Substitutions in a minibinder against a bacterial Roadblock/LAMTOR2 domain protein

Target sequence: MSDVVSATLSRLSRVPGVRSALIVDAEAGVPVASELGEGTSGEAVAALTASLFQRTERAARDAALGELGLLQLETDEGYVVVAGGRPLLVVVIADRDAQLGLIRLETDRAVEALR

Starting binder: MSEDELTPEEEEAFEALMEIMEDYYEPFMEILGSLTEEDRKRFEKSARKGIKQFILKSRRKREKQ

Predicted structure:
């Protein structure tokens, strides 16, 4: 595992309110590295987020909208942030009361570092 | 007409992207352990906002060229 991947994951995991952080191979849909909270299936999350990113990226390209950068899902449990780089995706699962602005900022920095 | 109003072409893209997000609601909620109606409403609201923002950002980028 590269020093950049490890450092990026560690930084994301230490953001207050983050329960799980993953770096996912966007094409293969598998975790490259992760720091998982209790009850989180890294394999399931990786497969689902890669699938969503691939379909959404293809649709955006077909509509001439440019690159897909970030998807955010809101639930009663919190937030799921999926940020697209190629070849890697950054996935953050955070508590409902987490600082979403900080999470988005750190996620964007992670994507750039892994580019 | 406001600058936030989508053109017909943009509306088509919005609907296509929204359809994809709707396909992933249930799988994501099963992973997260949450399947209430309130979760669905929040998910849809977040998806609509995010997709619209993405489309409008793409428009602004094209207009600067």
């Amino acid at each position: 595992m590269s020093d950049v991947v490890s450092a990026t994951l560690s930084r994301l995991s230490r953001v207050p309110g983050v329960r799980s952080a993953l770096i996912v191979d966007a094409e293969a849909g598998v975790p490259v590295a992760s720091e998982l909270g209790e009850g989180t299936s890294g394999e399931a999350v990786a497969a689902l987020t890669a699938s969503l990113f691939q379909r959404t990226e293809r649709a955006a390209r077909d509509a001439a909208l440019g690159e897909l950068g970030l998807l955010q899902l809101e639930t009663d449990e919190g937030y799921v942030v999926v940020a697209g780089g190629r070849p890697l995706l950054v996935v953050v699962i955070a508590d409902r009361d987490a600082q979403l602005g900080l999470i988005r900022l750190e996620t964007d920095r992670a994507v750039e570092a892994l580019r | 007409m406001s600058e936030d109003e989508l053109t017909p072409e943009e509306e088509e893209a919005f609907e296509a992207l929204m359809e994809i997000m709707e396909d992933y609601y249930e799988p994501f909620m099963e992973i997260l352990g949450s399947l209430t109606e309130e979760d669905r409403k929040r998910f849809e609201k977040s998806a609509r906002k995010g997709i619209k923002q993405f489309i409008l950002k793409s428009r602004r980028k094209r207009e600067k060229q």

The site spanned a helical face of the target (L48, L52, R55), neighboring strands (L73 to T75, V80) and loops carrying L65 and D76. The binder covered it with two helices. Nothing was assayed: all structures and effects on binding were computed. Each candidate was made from the current lead, initially the starting binder.

Candidate 1 was Y24M, in the first helix. The tyrosine lay against target L48, S51, L52 and R55 and hydrogen-bonded to S51. Predicted binding dropped. Methionine reached only L48 and L52, and although binder L17 picked up target T56, that apparently did not make up for the lost ring and hydroxyl.

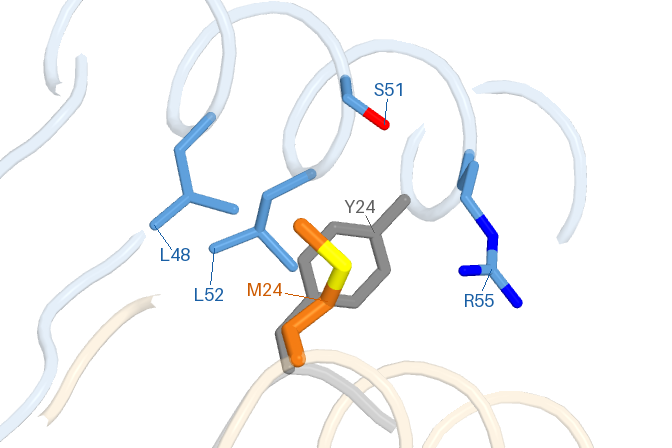
Y24M beside target L48, S51, L52 and R55, with the old side chain gray, the new one orange and target residues blue. Dashes in these pictures mark polar contacts in a single prediction; the discussion ignores those that don't recur across predictions.

Candidate 2, Y24L, replaced the same tyrosine and its S51 hydrogen bond. The predicted direction for binding was sharply downward. Leucine touched only target L52, while binder L17 again met T56. Its branched side chain may have fitted this surface less well than flexible methionine.

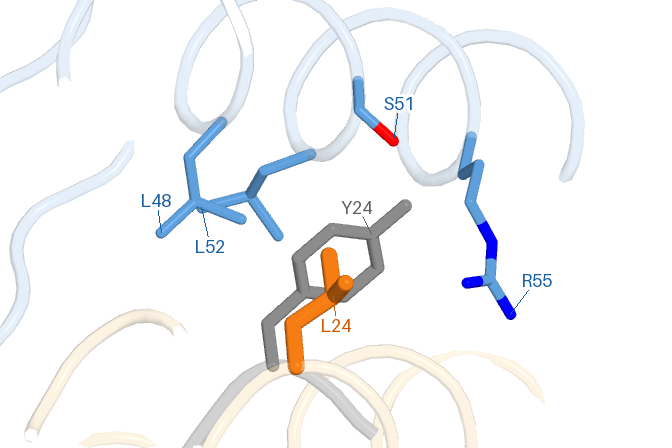
Y24L with target L48, S51, L52 and R55.

Candidate 3 combined D23E, Y24L, T36I and F54Y. D23 formed a salt bridge with target R55, Y24 covered the helical face, loop residue T36 grazed D76, and F54 in the second helix rested on A60, L65, E67 and L68. This variant was predicted to bind much more loosely. No reliable pose emerged. Y24L had been costly alone and probably contributed, but the other effects could not be separated.

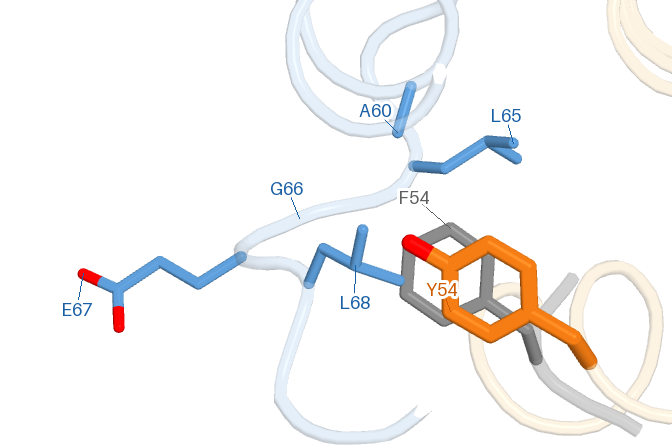
F54Y with target A60 and L65 to L68.

Candidate 4 was F28H, at a first-helix phenylalanine that lay against target L48, T49, L52 and L73. Its computed affinity was lower than the current lead's. Histidine kept the three leucines but lost T49. A polar ring among leucines may have paid for shedding water without finding a hydrogen-bond partner.

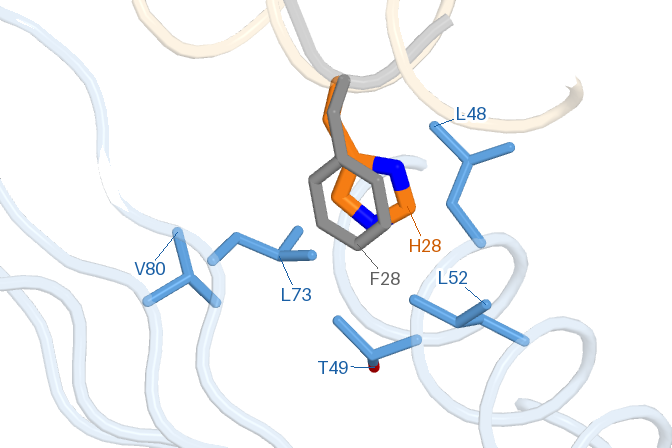
F28H with target L48, T49, L52, L73 and V80.

Candidate 5 carried D23A, F28N, T36D and R62Q. D23 paired with target R55, F28 sat among the leucines, and T36 and R62 only brushed the loops, at D76 and A64/L65 respectively. The modelled complex showed severely impaired binding and no dependable pose. Removing the acid and putting an amide in a greasy patch were both plausible causes, though neither was isolated.

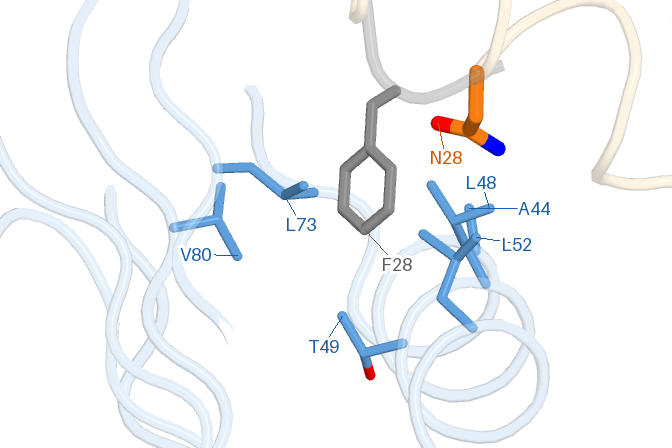
F28N with target L48, T49, L52, L73 and V80.

Candidate 6 was L17W, at a first-helix leucine that just skimmed target T56, A59, A60 and L65. Predicted binding fell steeply, and the binder could not be placed with confidence. Light contact need not mean spare room, and the indole was perhaps too large for the gap.

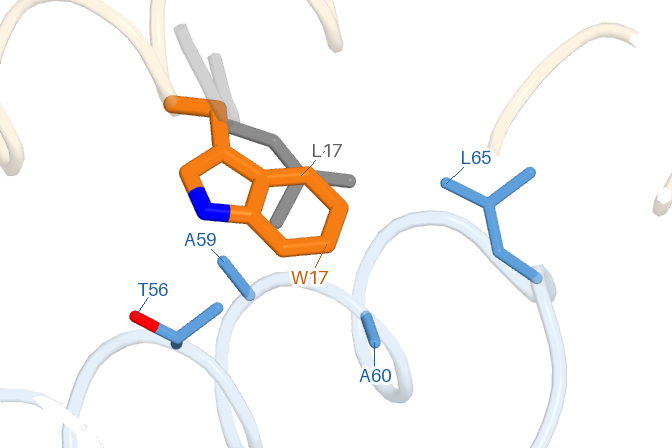
L17W with target T56, A59, A60 and L65.

Candidate 7 brought together D23E, Y24A, M29G and R42V. D23 paired with target R55, Y24 covered the helical face, and M29 touched T75. R42, in the second helix, formed a salt bridge with D76 but lay close to the target's positively charged R96. Predicted binding moved upward, and this became the current lead.

E23 kept the salt bridge, A24 touched only L52, and G29 made no lasting contact. V42 lay along target E74, T75 and D76. Binder F28, L32 and D39 gained V80, G78 and T75 respectively, while a few other contacts lapsed. Smaller side chains and relief of the repulsion from R96 may have let the binder settle onto the strands. The gain belonged to the set, but it showed that Y24 was dispensable in this combination.

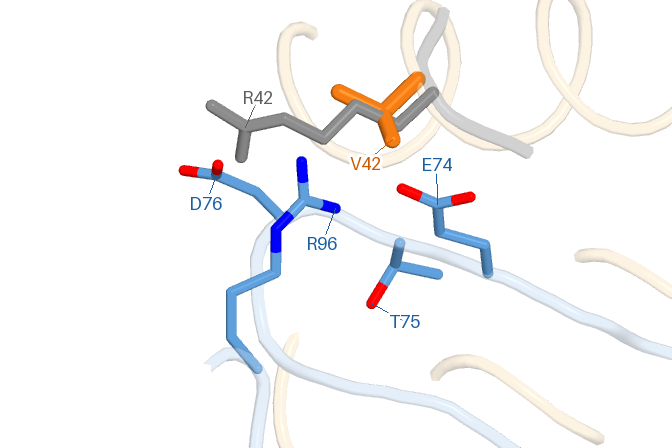
R42V with target E74, T75, D76 and R96.

Candidate 8 was V42F, replacing the valine that lay along target E74 to D76. The variant was predicted to bind more loosely. Phenylalanine kept those contacts and added R96, but binder D39 lost T75, and the backbone hydrogen bond between binder F43 and target E74 disappeared. The ring probably propped the helix away from the strand.

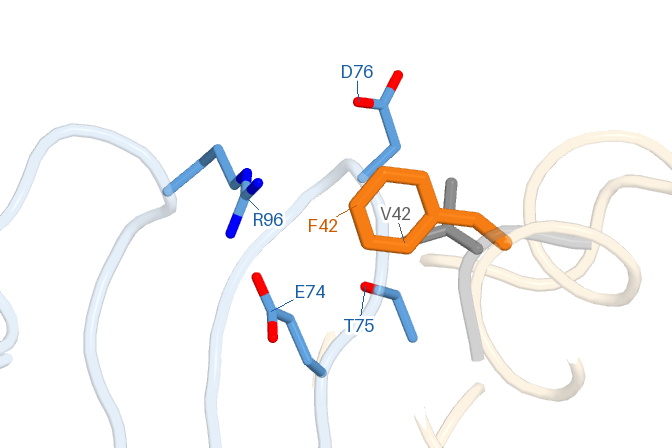
V42F with target E74, T75, D76 and R96.

Candidate 9 was F28W, where the phenylalanine now touched target L48, T49, L52, L73 and V80. Modelled affinity came out below the current lead's. Tryptophan kept the same partners and binder L17 gained T56, but L32 lost target G78 and V42 lost D76. The extra bulk seemed to disturb packing farther along the interface.

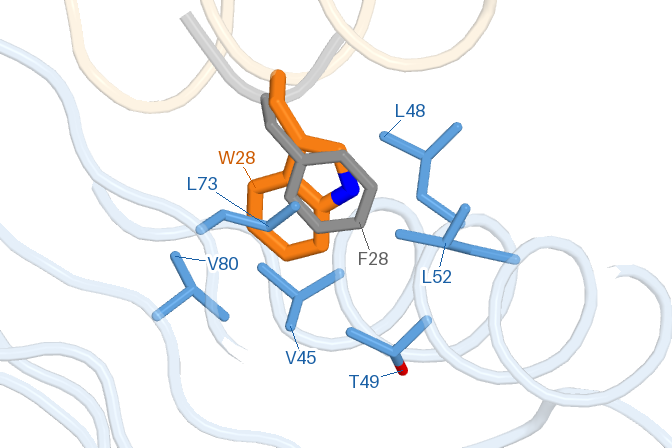
F28W with target V45, L48, T49, L52, L73 and V80.

Candidate 10 combined A24R, F28Y, D39S and V42K. A24 touched target L52, F28 occupied the leucine patch, and V42 lay along E74 to D76. D39, in the second helix, touched T75 and hydrogen-bonded to the D76 backbone. Predicted binding was badly impaired, with no trustworthy pose. Three side chains grew larger and more polar together, so crowding was possible, but none could be singled out.

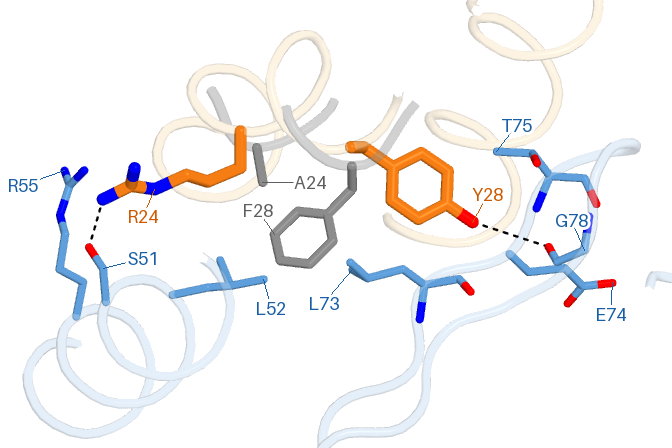
F28Y and A24R with target S51, L52, R55, L73, E74, T75 and G78.

Candidate 11 was D39G. Besides its T75 contact and hydrogen bond, the aspartate sat near two target acids, D76 and E77. Predicted binding stayed about level, and the lead was kept. Glycine hardly reached the target, binder I31 lost L48, and L32 gained a backbone hydrogen bond to target R19. Relief of charge repulsion may have offset the lost contacts.

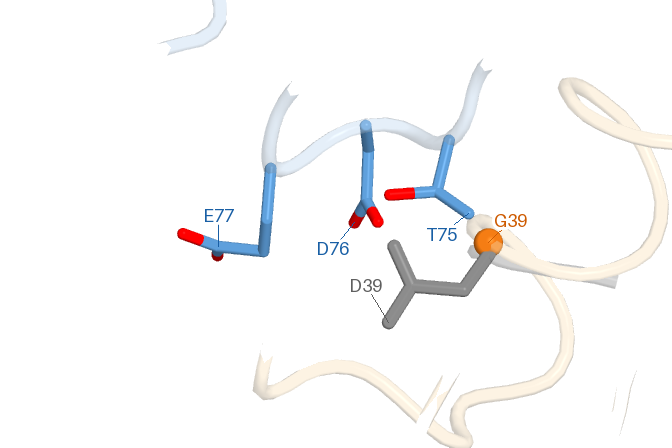
D39G with target T75, D76 and E77.

Candidate 12 carried L17N, M21E, E23P and F54Y. L17 touched target A59, M21 lay on L71 and L73, E23 paired with R55, and F54 rested on A60, L65 and L68. Computed binding went sharply downward, and no pose was convincing. A charge against leucines and a helix-breaking proline in place of a salt bridge were likely liabilities, though not separable ones.

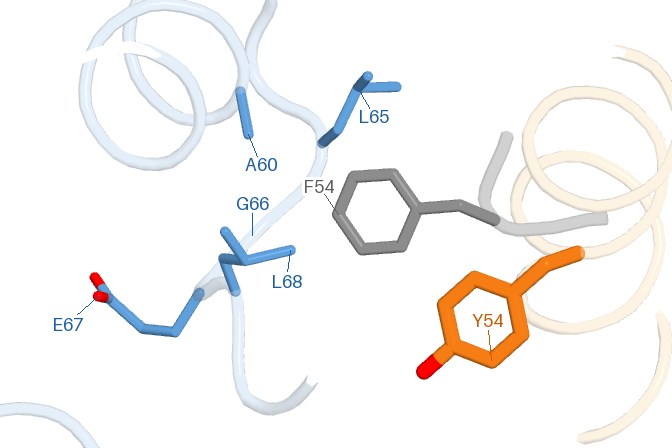
F54Y, overlaid on the earlier design's pose, with target A60 and L65 to L68.

Candidate 13 combined F28I, L32I, E38L and D39Q. F28 occupied the leucine patch, L32 touched target T75, G78 and V80, E38 grazed D76, and D39 bonded to its backbone. The binder was expected to hold far more loosely. I28 kept L48, L73 and V80, and L38 still only grazed D76. I32 spread over E77 to V80 with a backbone hydrogen bond to R19, and Q39 bonded to D76. However, binder M21 lost L73, S34 lost E77, and the F43 backbone bond to target E74 vanished. The new contacts may have come at the expense of seating on the strand.

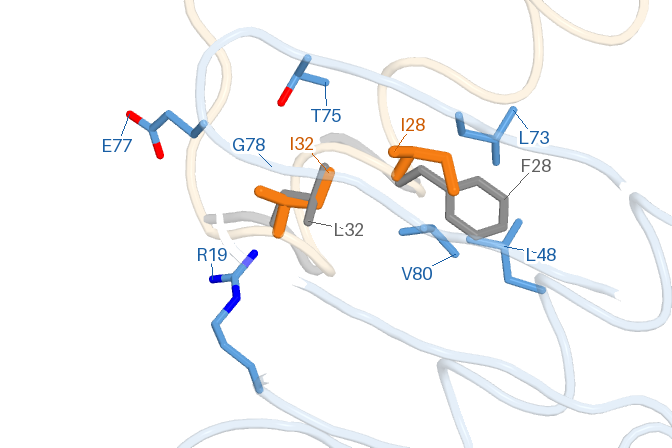
L32I and F28I with target R19, L48, L73, T75, E77, G78 and V80.

Candidate 14, V42R, swapped the valine along target E74 to D76 for the original arginine. Predicted affinity was far below the current lead's. The D76 salt bridge returned, but so did the closeness to target R96. Binder L32 lost G78, and the F43 backbone bond to E74 was lost again. Bulk and repulsion seemed to outweigh the ion pair, which supported valine as a contributor to candidate 7.

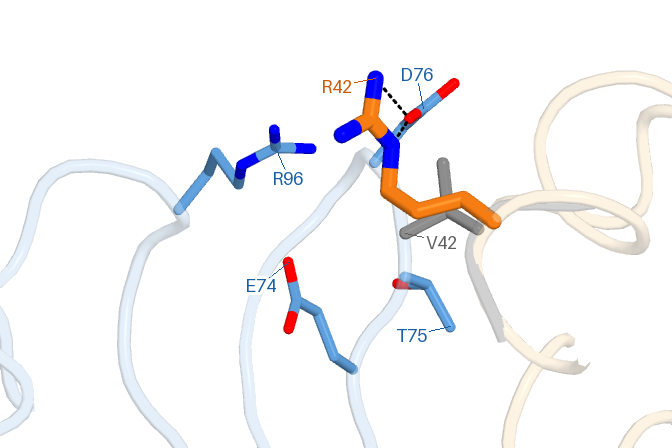
V42R with target E74, T75, D76 and R96.

Candidate 15 was E38D, shortening a second-helix acid that only brushed target D76. Modelled binding was essentially unchanged, and the substitution was not adopted. Aspartate was just as peripheral, which probably explained the result, although binder V42 lost D76 and F54 lost L68.

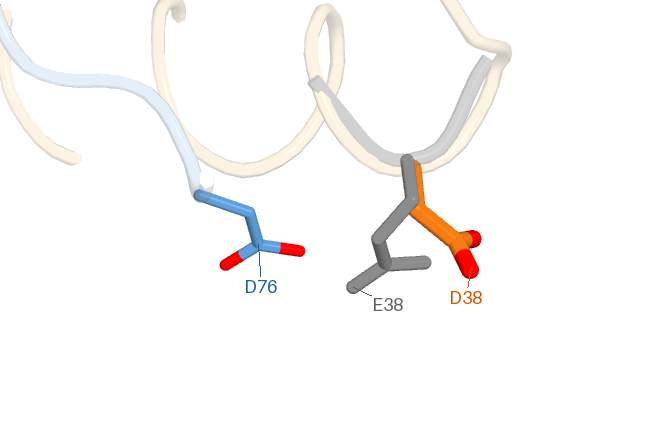
E38D with target D76.

Candidate 16 was F28T, removing the ring that touched target L48, T49, L52, L73 and V80. Predicted binding rose, and this became the current lead. Threonine touched only L73, while binder L32 gained the backbone hydrogen bond to target R19. A compact residue may have allowed a closer approach. Still, candidates 11 and 13 had that bond without improving, so the contacts did not fully explain the gain.

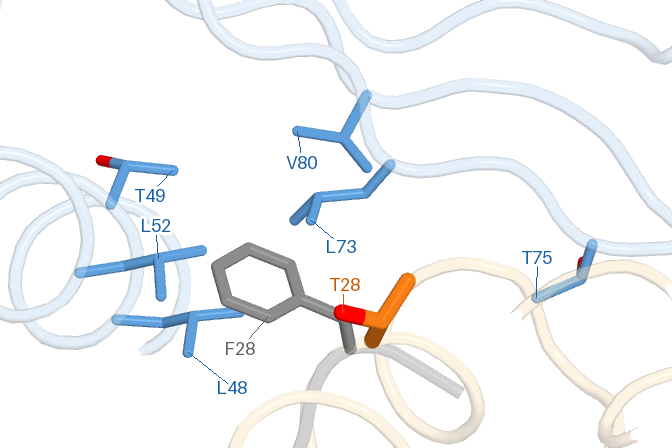
F28T with target L48, T49, L52, L73, T75 and V80.

Candidate 17 carried I20F, P27I, V42E and F43M. I20 lay against target R55, P27 against L48, and V42 along E74 to D76. F43 covered L73 to T75 and made the backbone bond to E74. Predicted binding headed steeply downward, with no reliable pose. Placing glutamate beside target E74 and D76 was one possible cause among the four substitutions.

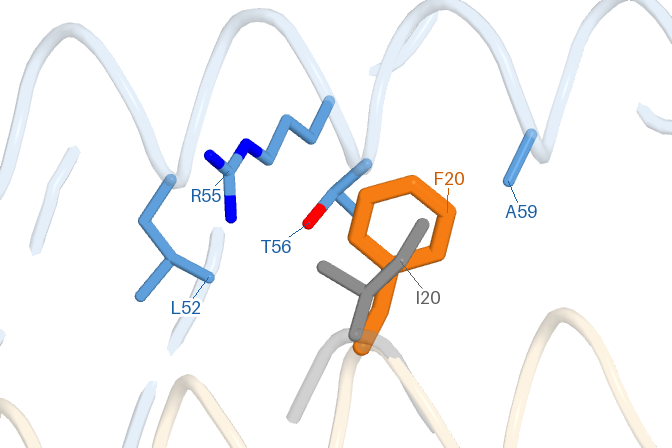
I20F with target L52, R55, T56 and A59.

The best design was candidate 16, which carried D23E, Y24A, F28T, M29G and R42V. It had a confidently modelled interface and was predicted to bind far better than the start.

Final binder: MSEDELTPEEEEAFEALMEIMEEAYEPTGEILGSLTEEDRKVFEKSARKGIKQFILKSRRKREKQ

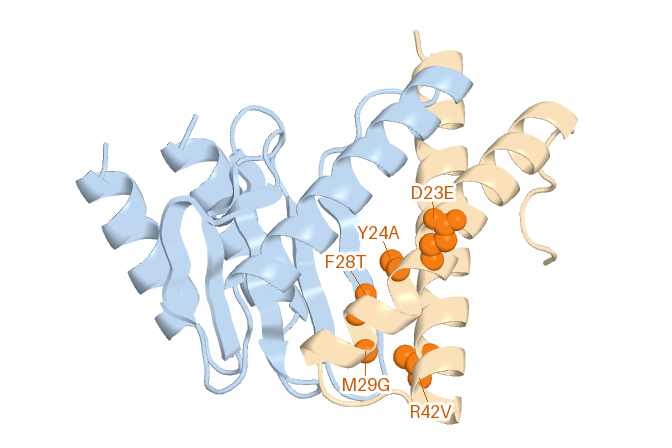
The whole final complex, with the target pale blue, the binder pale orange and side chains that differ from the start as orange spheres.

The predictions favored a close fit over large side chains. Nonpolar binder residues carried much of the interface: L17 near target A59, M21 on L52, L71 and L73, I31 on V45 and L48, L32 on V80, F43 on L73, and F54 and I55 on L65. An acid at 23 paired with target R55, and the F43 backbone bonded to E74. Most of these were retained without being tested alone.

The clearest preferences were for compact residues: valine at binder position 42 and threonine at 28. Alanine at 24 and glycine at 29 were supported only as part of a set, while 38 and 39 tolerated the single substitutions tried. The predictions argued against tryptophan at 17, methionine or leucine in place of Y24, histidine or tryptophan at 28, and phenylalanine or arginine at 42, even when the latter offered a salt bridge.